# Substitutions in a nanobody directed at FliE

The binder covers a helical surface of FliE, a flagellar hook-basal body complex protein from Proteinivoraceae. On this surface, leucine, isoleucine, methionine and alanine side chains lie among charged glutamates and a lysine. All structures and binding effects described here are computed and would need checking by experiment.

Target sequence: MIERIGANLNLTQRQGTTTNNKGFGYYLQNALKEVNRLEKEADNLTKKLAAGENVDLHDVMIATEKANIALQLTVQVRNKAVEAYNEIMRMQV

Starting nanobody sequence: QVQLQESGGGLVQAGGSLRLSCAASGSISSKYLLTWYRQAPGKQREWVATMLSDGSTFYASSVEGRFTLSRDNAKNTVYLQMNSLKPEDTAVYYCNLFQNFRDYWGQGTQVTVSS

A model of the two together, with the target as the first chain:
């Protein structure tokens, strides 16, 4: 069953800079961009804390947890895409 | 989409207790981060407490030992039990939920602690 990923996802499309692909690859790329943003924020706060700058520890904890949650969600989306691809390949031939 | 509703605020005498609720409706992820903040008039918003996605809880030093987070997953609700309340705890309390790459905020609930 390919409900969340949908049959309208184009799993064979180019990744990255290709802008004409609105399929699953596009959404995965956007999810990865959000993970990268959250990881950069957590890393910046962590570096400031390690350098002795005035950063509240709870902000580092919160930013780090947001990045972890976003990464876990992105991995789940990627796993659903792999499942959908395998179902499609099983149906062909 | 998620909507948050805080409740349980009110007027209480110093030394008293209140339990705030943050009820979430809509599509709730199995992985989320819930944080309580508070803001007194004329002051910056202050972090109060956070529940991490694994259920671990952390508290600001000003409330540790007096406030306790708990959750009821069947009701999609996180509670902030506030004991031994002090006048300095007077503020509007806000809950924030992070899931699915986004922050969601409630409208806030007023807590007033009289001496």
């Amino acid at each position: 069953m390919i409900e969340r990923i949908g049959a309208n996802l184009n799993l064979t499309q180019r990744q990255g800079t290709t802008t004409n692909n609105k399929g699953f690859g596009y959404y995965l790329q956007n999810a990865l961009k959000e993970v990268n943003r959250l990881e950069k924020e957590a890393d910046n706060l962590t570096k400031k804390l390690a350098a002795g700058e005035n950063v509240d520890l709870h902000d580092v904890m919160i930013a780090t947890e947001k990045a972890n949650i976003a990464l876990q969600l992105t991995v789940q989306v990627r796993n659903k895409a792999v499942e959908a691809y395998n179902e499609i390949m099983r149906m062909q031939v | 989409q998620v909507q948050l509703q805080e409740s349980g605020g009110g007027l209480v005498q110093a030394g008293g207790s209140l339990r705030l609720s943050c009820a979430a409706s809509g599509s709730i992820s199995s992985k989320y981060l819930l944080t309580w903040y508070r803001q007194a008039p004329g002051k910056q918003r202050e972090w109060v407490a956070t529940m991490l996605s694994d259920g671990s809880t952390f508290y600001a030093s000003s409330v540790e030992g007096r406030f306790t987070l708990s959750r009821d997953n069947a009701k999609n609700t996180v509670y902030l039990q506030m004991n031994s309340l002090k006048p300095e705890d007077t503020a509007v309390y806000y809950c924030n939920l992070f899931q699915n790459f986004r922050d969601y905020w409630g409208q806030g609930t007023q807590v007033t602690v009289s001496s």

Residues are numbered sequentially along each chain, not by an antibody scheme. Each trial modifies the parent sequence, meaning the best design so far, and is compared with it. CDR1, CDR2 and CDR3 are the nanobody's binding loops.

## Trial 1

With phenylalanine 101 changed to glutamine in CDR3, predicted affinity stands far below that of the parent sequence. The phenylalanine rests against target Ala31, Glu34, Ala70 and Leu73, whereas the variant cannot be placed reliably on the target. A polar amide is probably a poor partner for this mostly nonpolar patch. Phe101 stays.

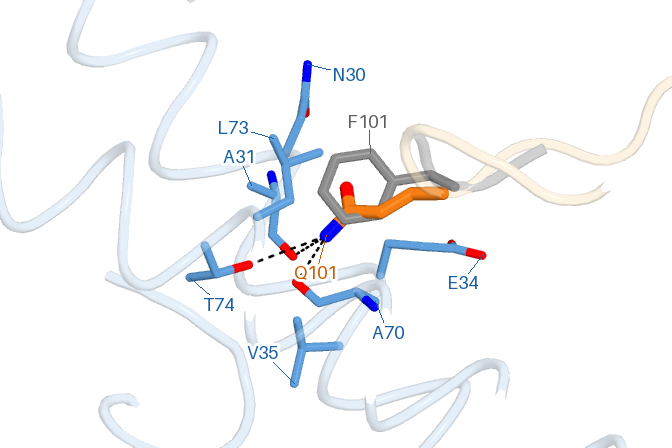
Phenylalanine 101 to glutamine near target Ala31, Glu34, Ala70 and Leu73, with the old side chain gray, the new one orange and target residues blue. These views use one predicted model apiece and draw its polar contacts as dashes; the text counts only contacts that most of the models share.

## Trial 2

Upon changing phenylalanine 98 to valine in CDR3, the complex is predicted to form much less readily. Phe98 lies against target Lys66 and Ile69, and with valine no dependable binding arrangement emerges. Valine is also hydrophobic, but presumably cannot replace the broad face of a ring. The substitution is dropped.

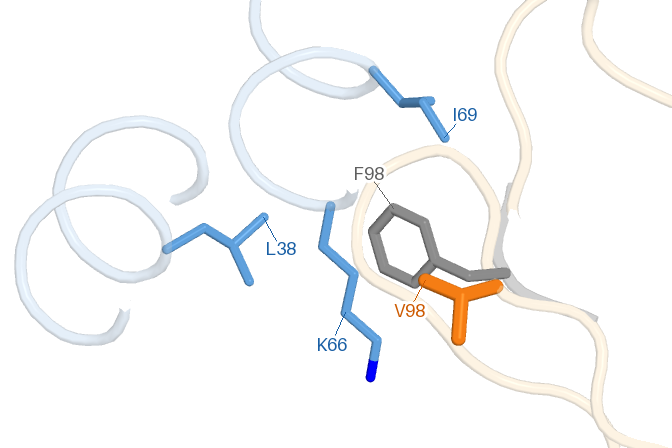
Phenylalanine 98 to valine, with target Leu38, Lys66 and Ile69.

## Trial 3

The phenylalanine 101 to leucine variant is predicted to bind about as well as the parent sequence. Leucine keeps the contacts with target Ala31, Glu34, Ala70 and Leu73 and adds Val35, while binder Phe98 now reaches target Leu38. A sizeable nonpolar side chain appears sufficient here, even without a ring. With no clear gain, Phe101 is retained.

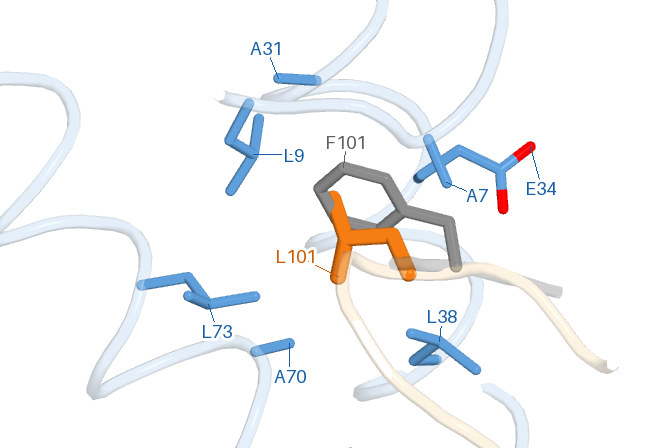
Phenylalanine 101 to leucine among target Ala31, Glu34, Leu38, Ala70 and Leu73.

## Trial 4

Changing lysine 31 to glutamine in CDR1 compromises predicted affinity. The lysine only grazes target Ile69 and Gln72, and glutamine brushes those and Gln76. The losses lie in CDR2, where binder Thr50 and Leu52 leave target Met61, and binder Ser53 loses its backbone hydrogen bond to target Glu65. The binder may shift without gaining a firm contact in return. Lys31 stays.

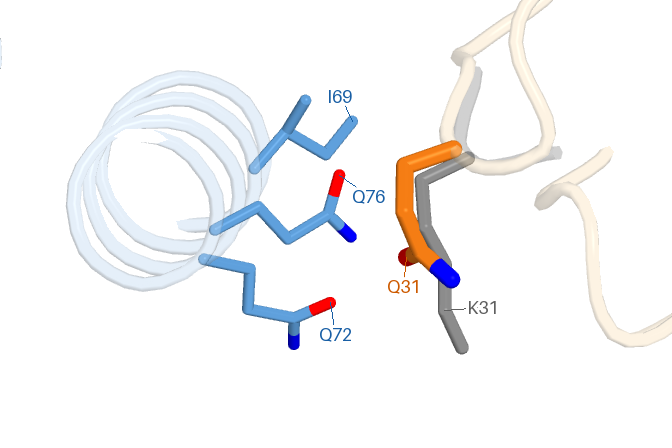
Lysine 31 to glutamine, with target Ile69, Gln72 and Gln76.

## Trial 5

Changing phenylalanine 58 to tyrosine in CDR2 produces tighter predicted binding. Both rings sit against target Met61, whose flexible, sulfur-containing side chain generally pairs well with aromatics. The added hydroxyl has no identified partner, so the contacts do not explain the gain. Tyr58 enters the parent sequence.

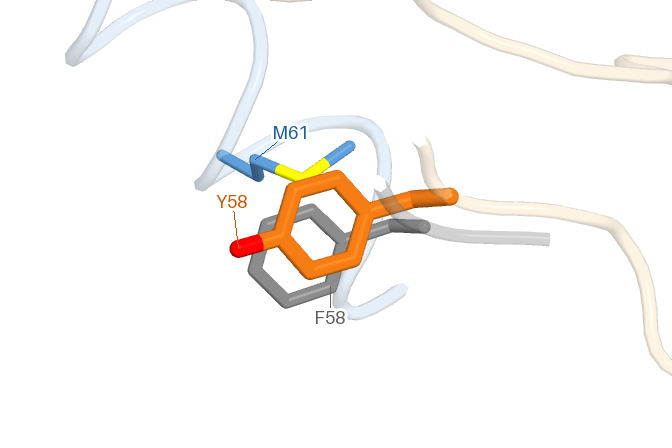
Phenylalanine 58 to tyrosine beside target Met61.

## Trial 6

After leucine 33 to glutamate in CDR1 and threonine 50 to valine in CDR2, computed affinity stands far below that of the parent sequence. Leu33 normally nestles against target Ile62, Glu65 and Lys66, and Thr50 against target Met61. The double variant has no well-defined position on the target. Burying a carboxylate near Glu65 could be costly, but the two effects cannot be separated. Neither substitution is kept.

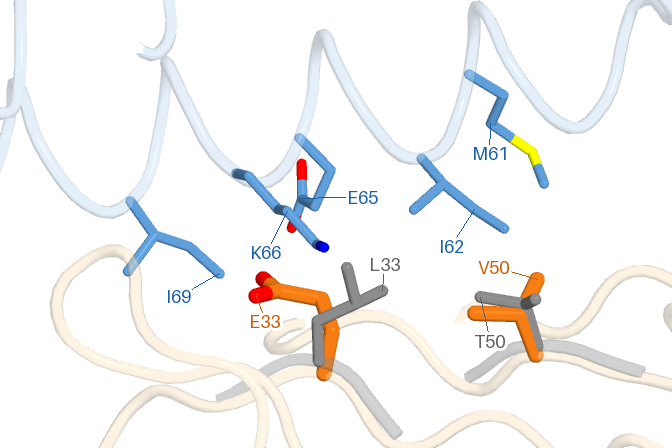
Leucine 33 to glutamate and threonine 50 to valine, with target Met61, Ile62, Glu65 and Lys66.

## Trial 7

Upon changing leucine 33 to tyrosine, the complex is expected to form much less readily. No trustworthy model of the complex results. The space that leucine fills between target Ile62, Glu65 and Lys66 may favor a medium-sized nonpolar group, leaving a phenol ring too bulky or too polar. Leu33 remains.

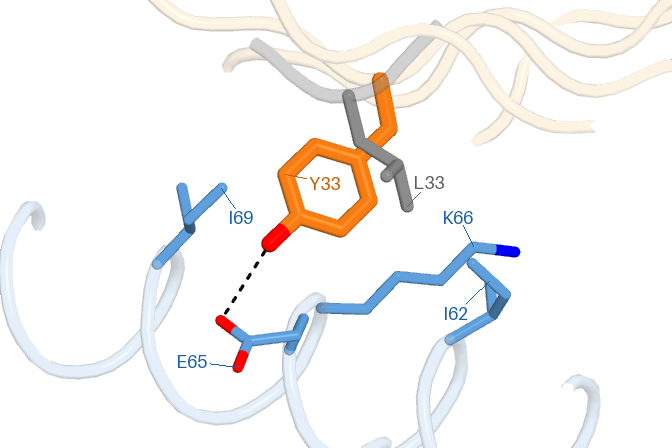
Leucine 33 to tyrosine, with target Ile62, Glu65, Lys66 and Ile69.

## Trial 8

The variant combining phenylalanine 98 to methionine and phenylalanine 101 to tryptophan is modelled as a far weaker binder. The two CDR3 rings ordinarily cover target Lys66 and Ile69 and the patch around target Ala70, and the variant's placement is uncertain. Methionine gives up a flat ring and tryptophan adds bulk, so either or both could be responsible. Both are discarded.

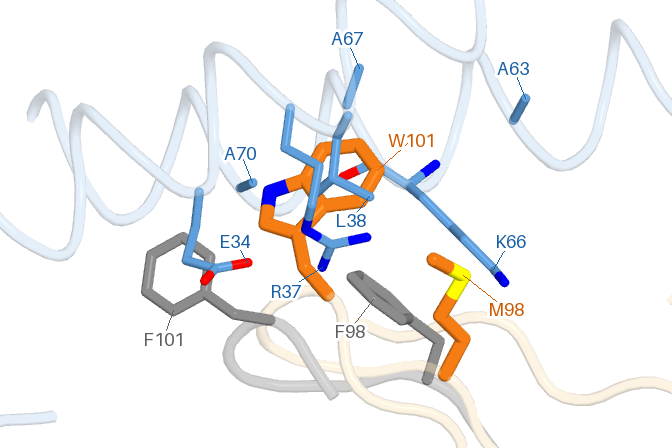
Phenylalanine 98 to methionine and phenylalanine 101 to tryptophan, with target Glu34, Leu38, Lys66 and Ala70.

## Trial 9

Changing aspartate 103 to histidine in CDR3 severely compromises predicted affinity. Asp103 forms a salt bridge with target Lys66, and the histidine variant finds no convincing fit. Histidine is mostly neutral at physiological pH, so the loss of charge pairing is the likely cause. Asp103 is kept.

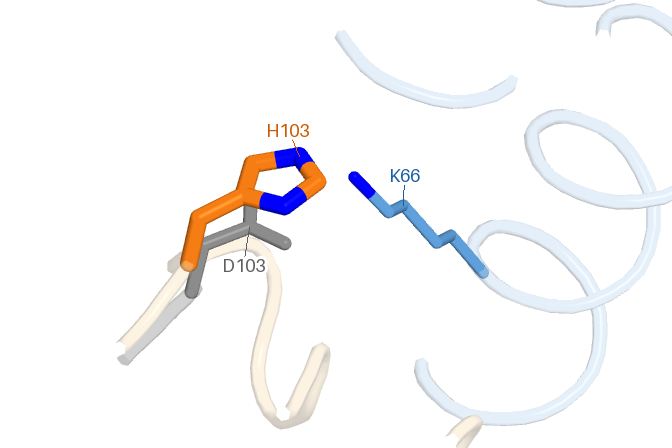
Aspartate 103 to histidine beside target Lys66.

## Trial 10

Changing leucine 52 to proline in CDR2 produces looser predicted binding. Leucine touches target Met61 and Glu65, while proline makes no consistent contact. Binder Leu33 also loses target Lys66, binder Thr50 loses Met61, and the backbone hydrogen bond from binder Ser53 to Glu65 disappears. Proline's shorter reach, perhaps with its constrained backbone, seems to unseat the loop. Leu52 stays.

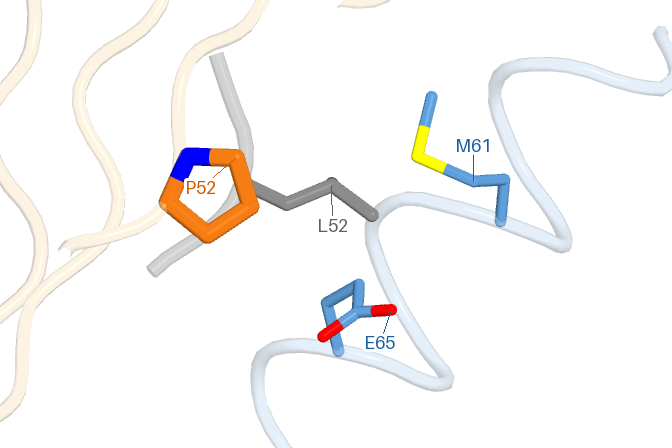
Leucine 52 to proline, with target Met61 and Glu65.

## Trial 11

With phenylalanine 98 changed to tyrosine, predicted affinity stands about level with that of the parent sequence. Tyrosine covers target Lys66 and Ile69 just as phenylalanine does. Set beside the valine result, this suggests that the ring is what matters, with the hydroxyl tolerated but adding little. The parent sequence keeps Phe98.

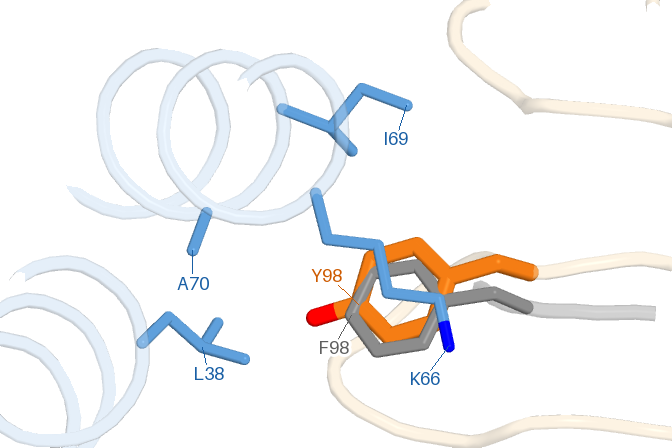
Phenylalanine 98 to tyrosine, with target Leu38, Lys66, Ile69 and Ala70.

## Trial 12

Upon changing asparagine 100 to glutamate and phenylalanine 101 to tyrosine in CDR3, the complex is predicted to form more readily. Glu100 leans on target Leu73, as the asparagine does. Tyr101 preserves the contacts with target Ala31, Glu34, Ala70 and Leu73, and adds a hydrogen bond to target Thr74 and a backbone hydrogen bond with target Arg37. These bonds offer a plausible explanation, but neither substitution is tried alone, so the gain belongs to the pair. Both are carried forward.

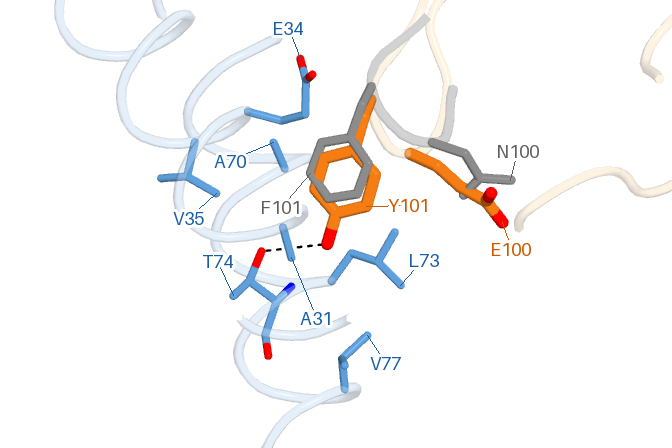
Asparagine 100 to glutamate and phenylalanine 101 to tyrosine, with target Ala31, Glu34, Ala70, Leu73 and Thr74.

## Trial 13

The leucine 52 to valine variant is a weaker predicted binder than the parent sequence. Valine holds neither target Met61 nor Glu65 steadily. As with proline, binder Thr50 leaves Met61 and binder Ser53 loses its backbone bond to Glu65, while binder Leu33 trades target Ile62 for Ile69. Since both shorter residues have this effect on CDR2, leucine's reach probably helps seat the loop. Leu52 is retained.

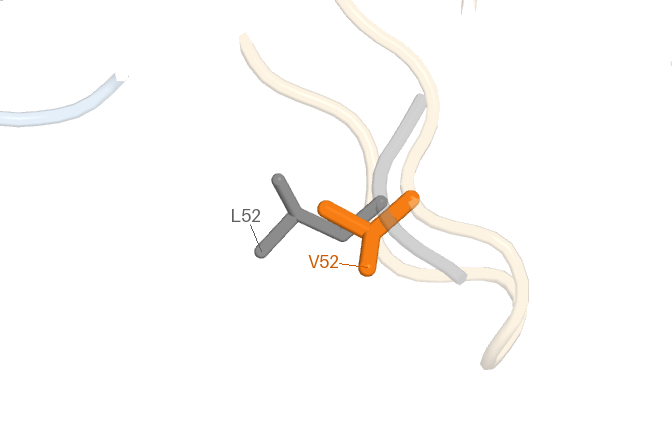
Close-up of leucine 52 to valine in the binder.

## Trial 14

Changing tyrosine 32 to methionine in CDR1 leaves predicted affinity essentially intact. Each side chain makes only glancing contact with target Ile69, which probably explains why exchanging a ring for a flexible chain matters so little. Tyr32 stays in the parent sequence.

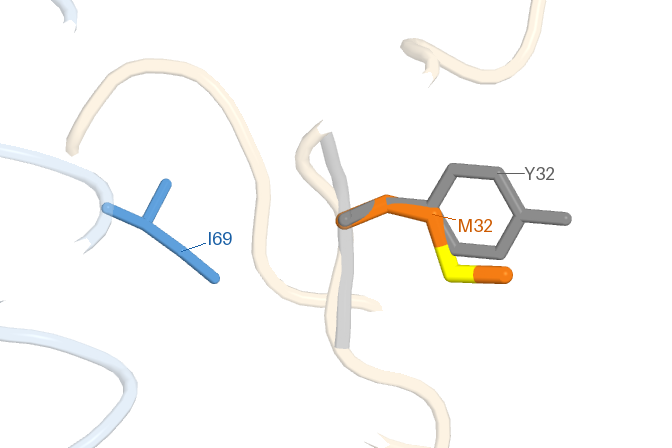
Tyrosine 32 to methionine near target Ile69.

## Trial 15

Changing tyrosine 101 to aspartate produces far looser predicted binding. Tyrosine spans target Ala31, Glu34, Ala70 and Leu73 and hydrogen bonds to Thr74, whereas the aspartate variant yields no credible bound structure. Like glutamine, aspartate offers little nonpolar surface, and its charge may also repel Glu34. Tyr101 remains.

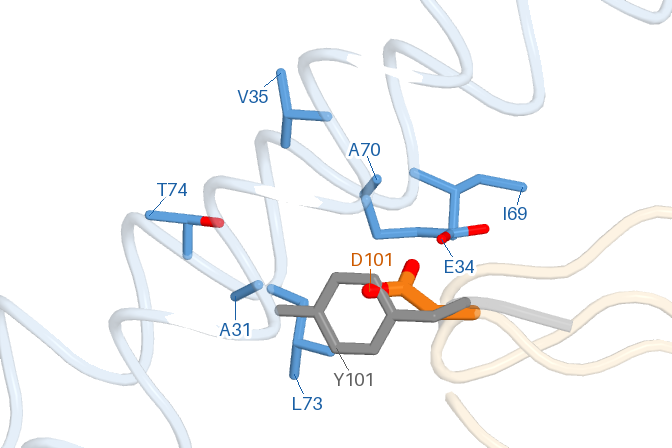
Tyrosine 101 to aspartate among target Ala31, Glu34, Ala70, Leu73 and Thr74.

## Trial 16

After phenylalanine 98 to arginine, computed affinity stands far below that of the parent sequence. In the current parent, Phe98 contacts target Leu38 as well as Lys66 and Ile69. The arginine variant cannot be positioned with any certainty. It removes the aromatic ring and would bring a positive charge near Lys66, both probably unfavorable. Phe98 stays.

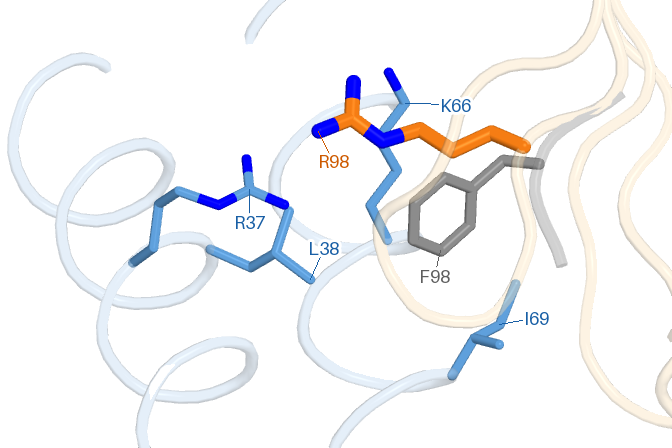
Phenylalanine 98 to arginine, with target Arg37, Leu38, Lys66 and Ile69.

## Trial 17

Upon changing phenylalanine 98 to leucine, the complex is expected to form much less readily. The way this variant meets the target is unresolved. Leucine can stand in for phenylalanine at binder position 101, but here hydrophobicity alone seems insufficient. Target Leu38, Lys66 and Ile69 apparently call for a flat aromatic ring, and Phe98 is kept.

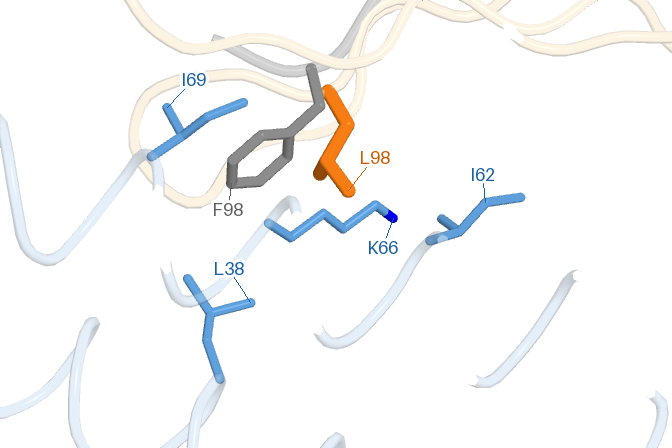
Phenylalanine 98 to leucine, with target Leu38, Ile62, Lys66 and Ile69.

## Trial 18

The lysine 31 to valine variant is a stronger predicted binder than the parent sequence. Where lysine merely skims target Ile69 and Gln72, valine settles against Ile69. A compact nonpolar side chain probably suits that isoleucine better than the longer, polar lysine or glutamine. Val31 is adopted.

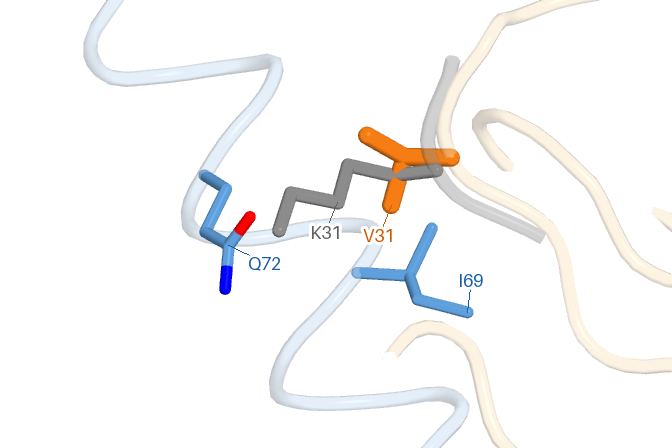
Lysine 31 to valine, with target Ile69 and Gln72.

## The resulting design

The best design overall is the variant from trial 18, which carries Val31, Tyr58, Glu100 and Tyr101. It is predicted to bind far better than the starting nanobody, although the modelled interface is only moderately certain. In this model, binder Tyr101 hydrogen bonds to target Thr74, including its backbone, and the bond with target Arg37 no longer appears.

Final sequence: QVQLQESGGGLVQAGGSLRLSCAASGSISSVYLLTWYRQAPGKQREWVATMLSDGSTYYASSVEGRFTLSRDNAKNTVYLQMNSLKPEDTAVYYCNLFQEYRDYWGQGTQVTVSS

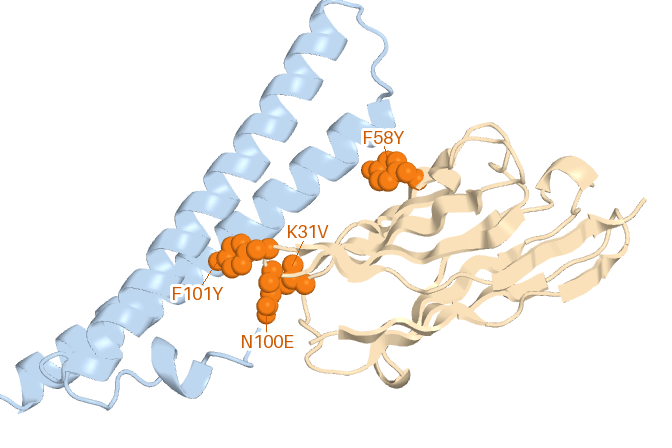
The whole final complex, with FliE pale blue, the nanobody pale orange and side chains that differ from the start as orange spheres.

## What this target wants from a binder

In CDR3, the predictions favor an aromatic ring, phenylalanine or tyrosine, at position 98 against target Leu38, Lys66 and Ile69. Position 101 needs a substantial, mainly nonpolar side chain over target Ala31, Ala70 and Leu73. Phenylalanine and leucine serve about equally, and tyrosine paired with Glu100 fares best. Aspartate at 103 supplies a counter-charge for target Lys66.

In CDR1 and CDR2, the predictions favor valine at 31 against target Ile69, leucine at 33 against Ile62, and leucine at 52 and tyrosine at 58 against Met61. Binder Ser53 hydrogen bonds to target Glu65, and framework Trp47 rests on target His58, though neither is varied. Position 32 tolerates methionine.

The substitutions to avoid, on these predictions, are nonaromatic residues at 98, glutamine or aspartate at 101, histidine at 103, tyrosine at 33, glutamine at 31, and shorter side chains at 52 that leave CDR2 poorly seated.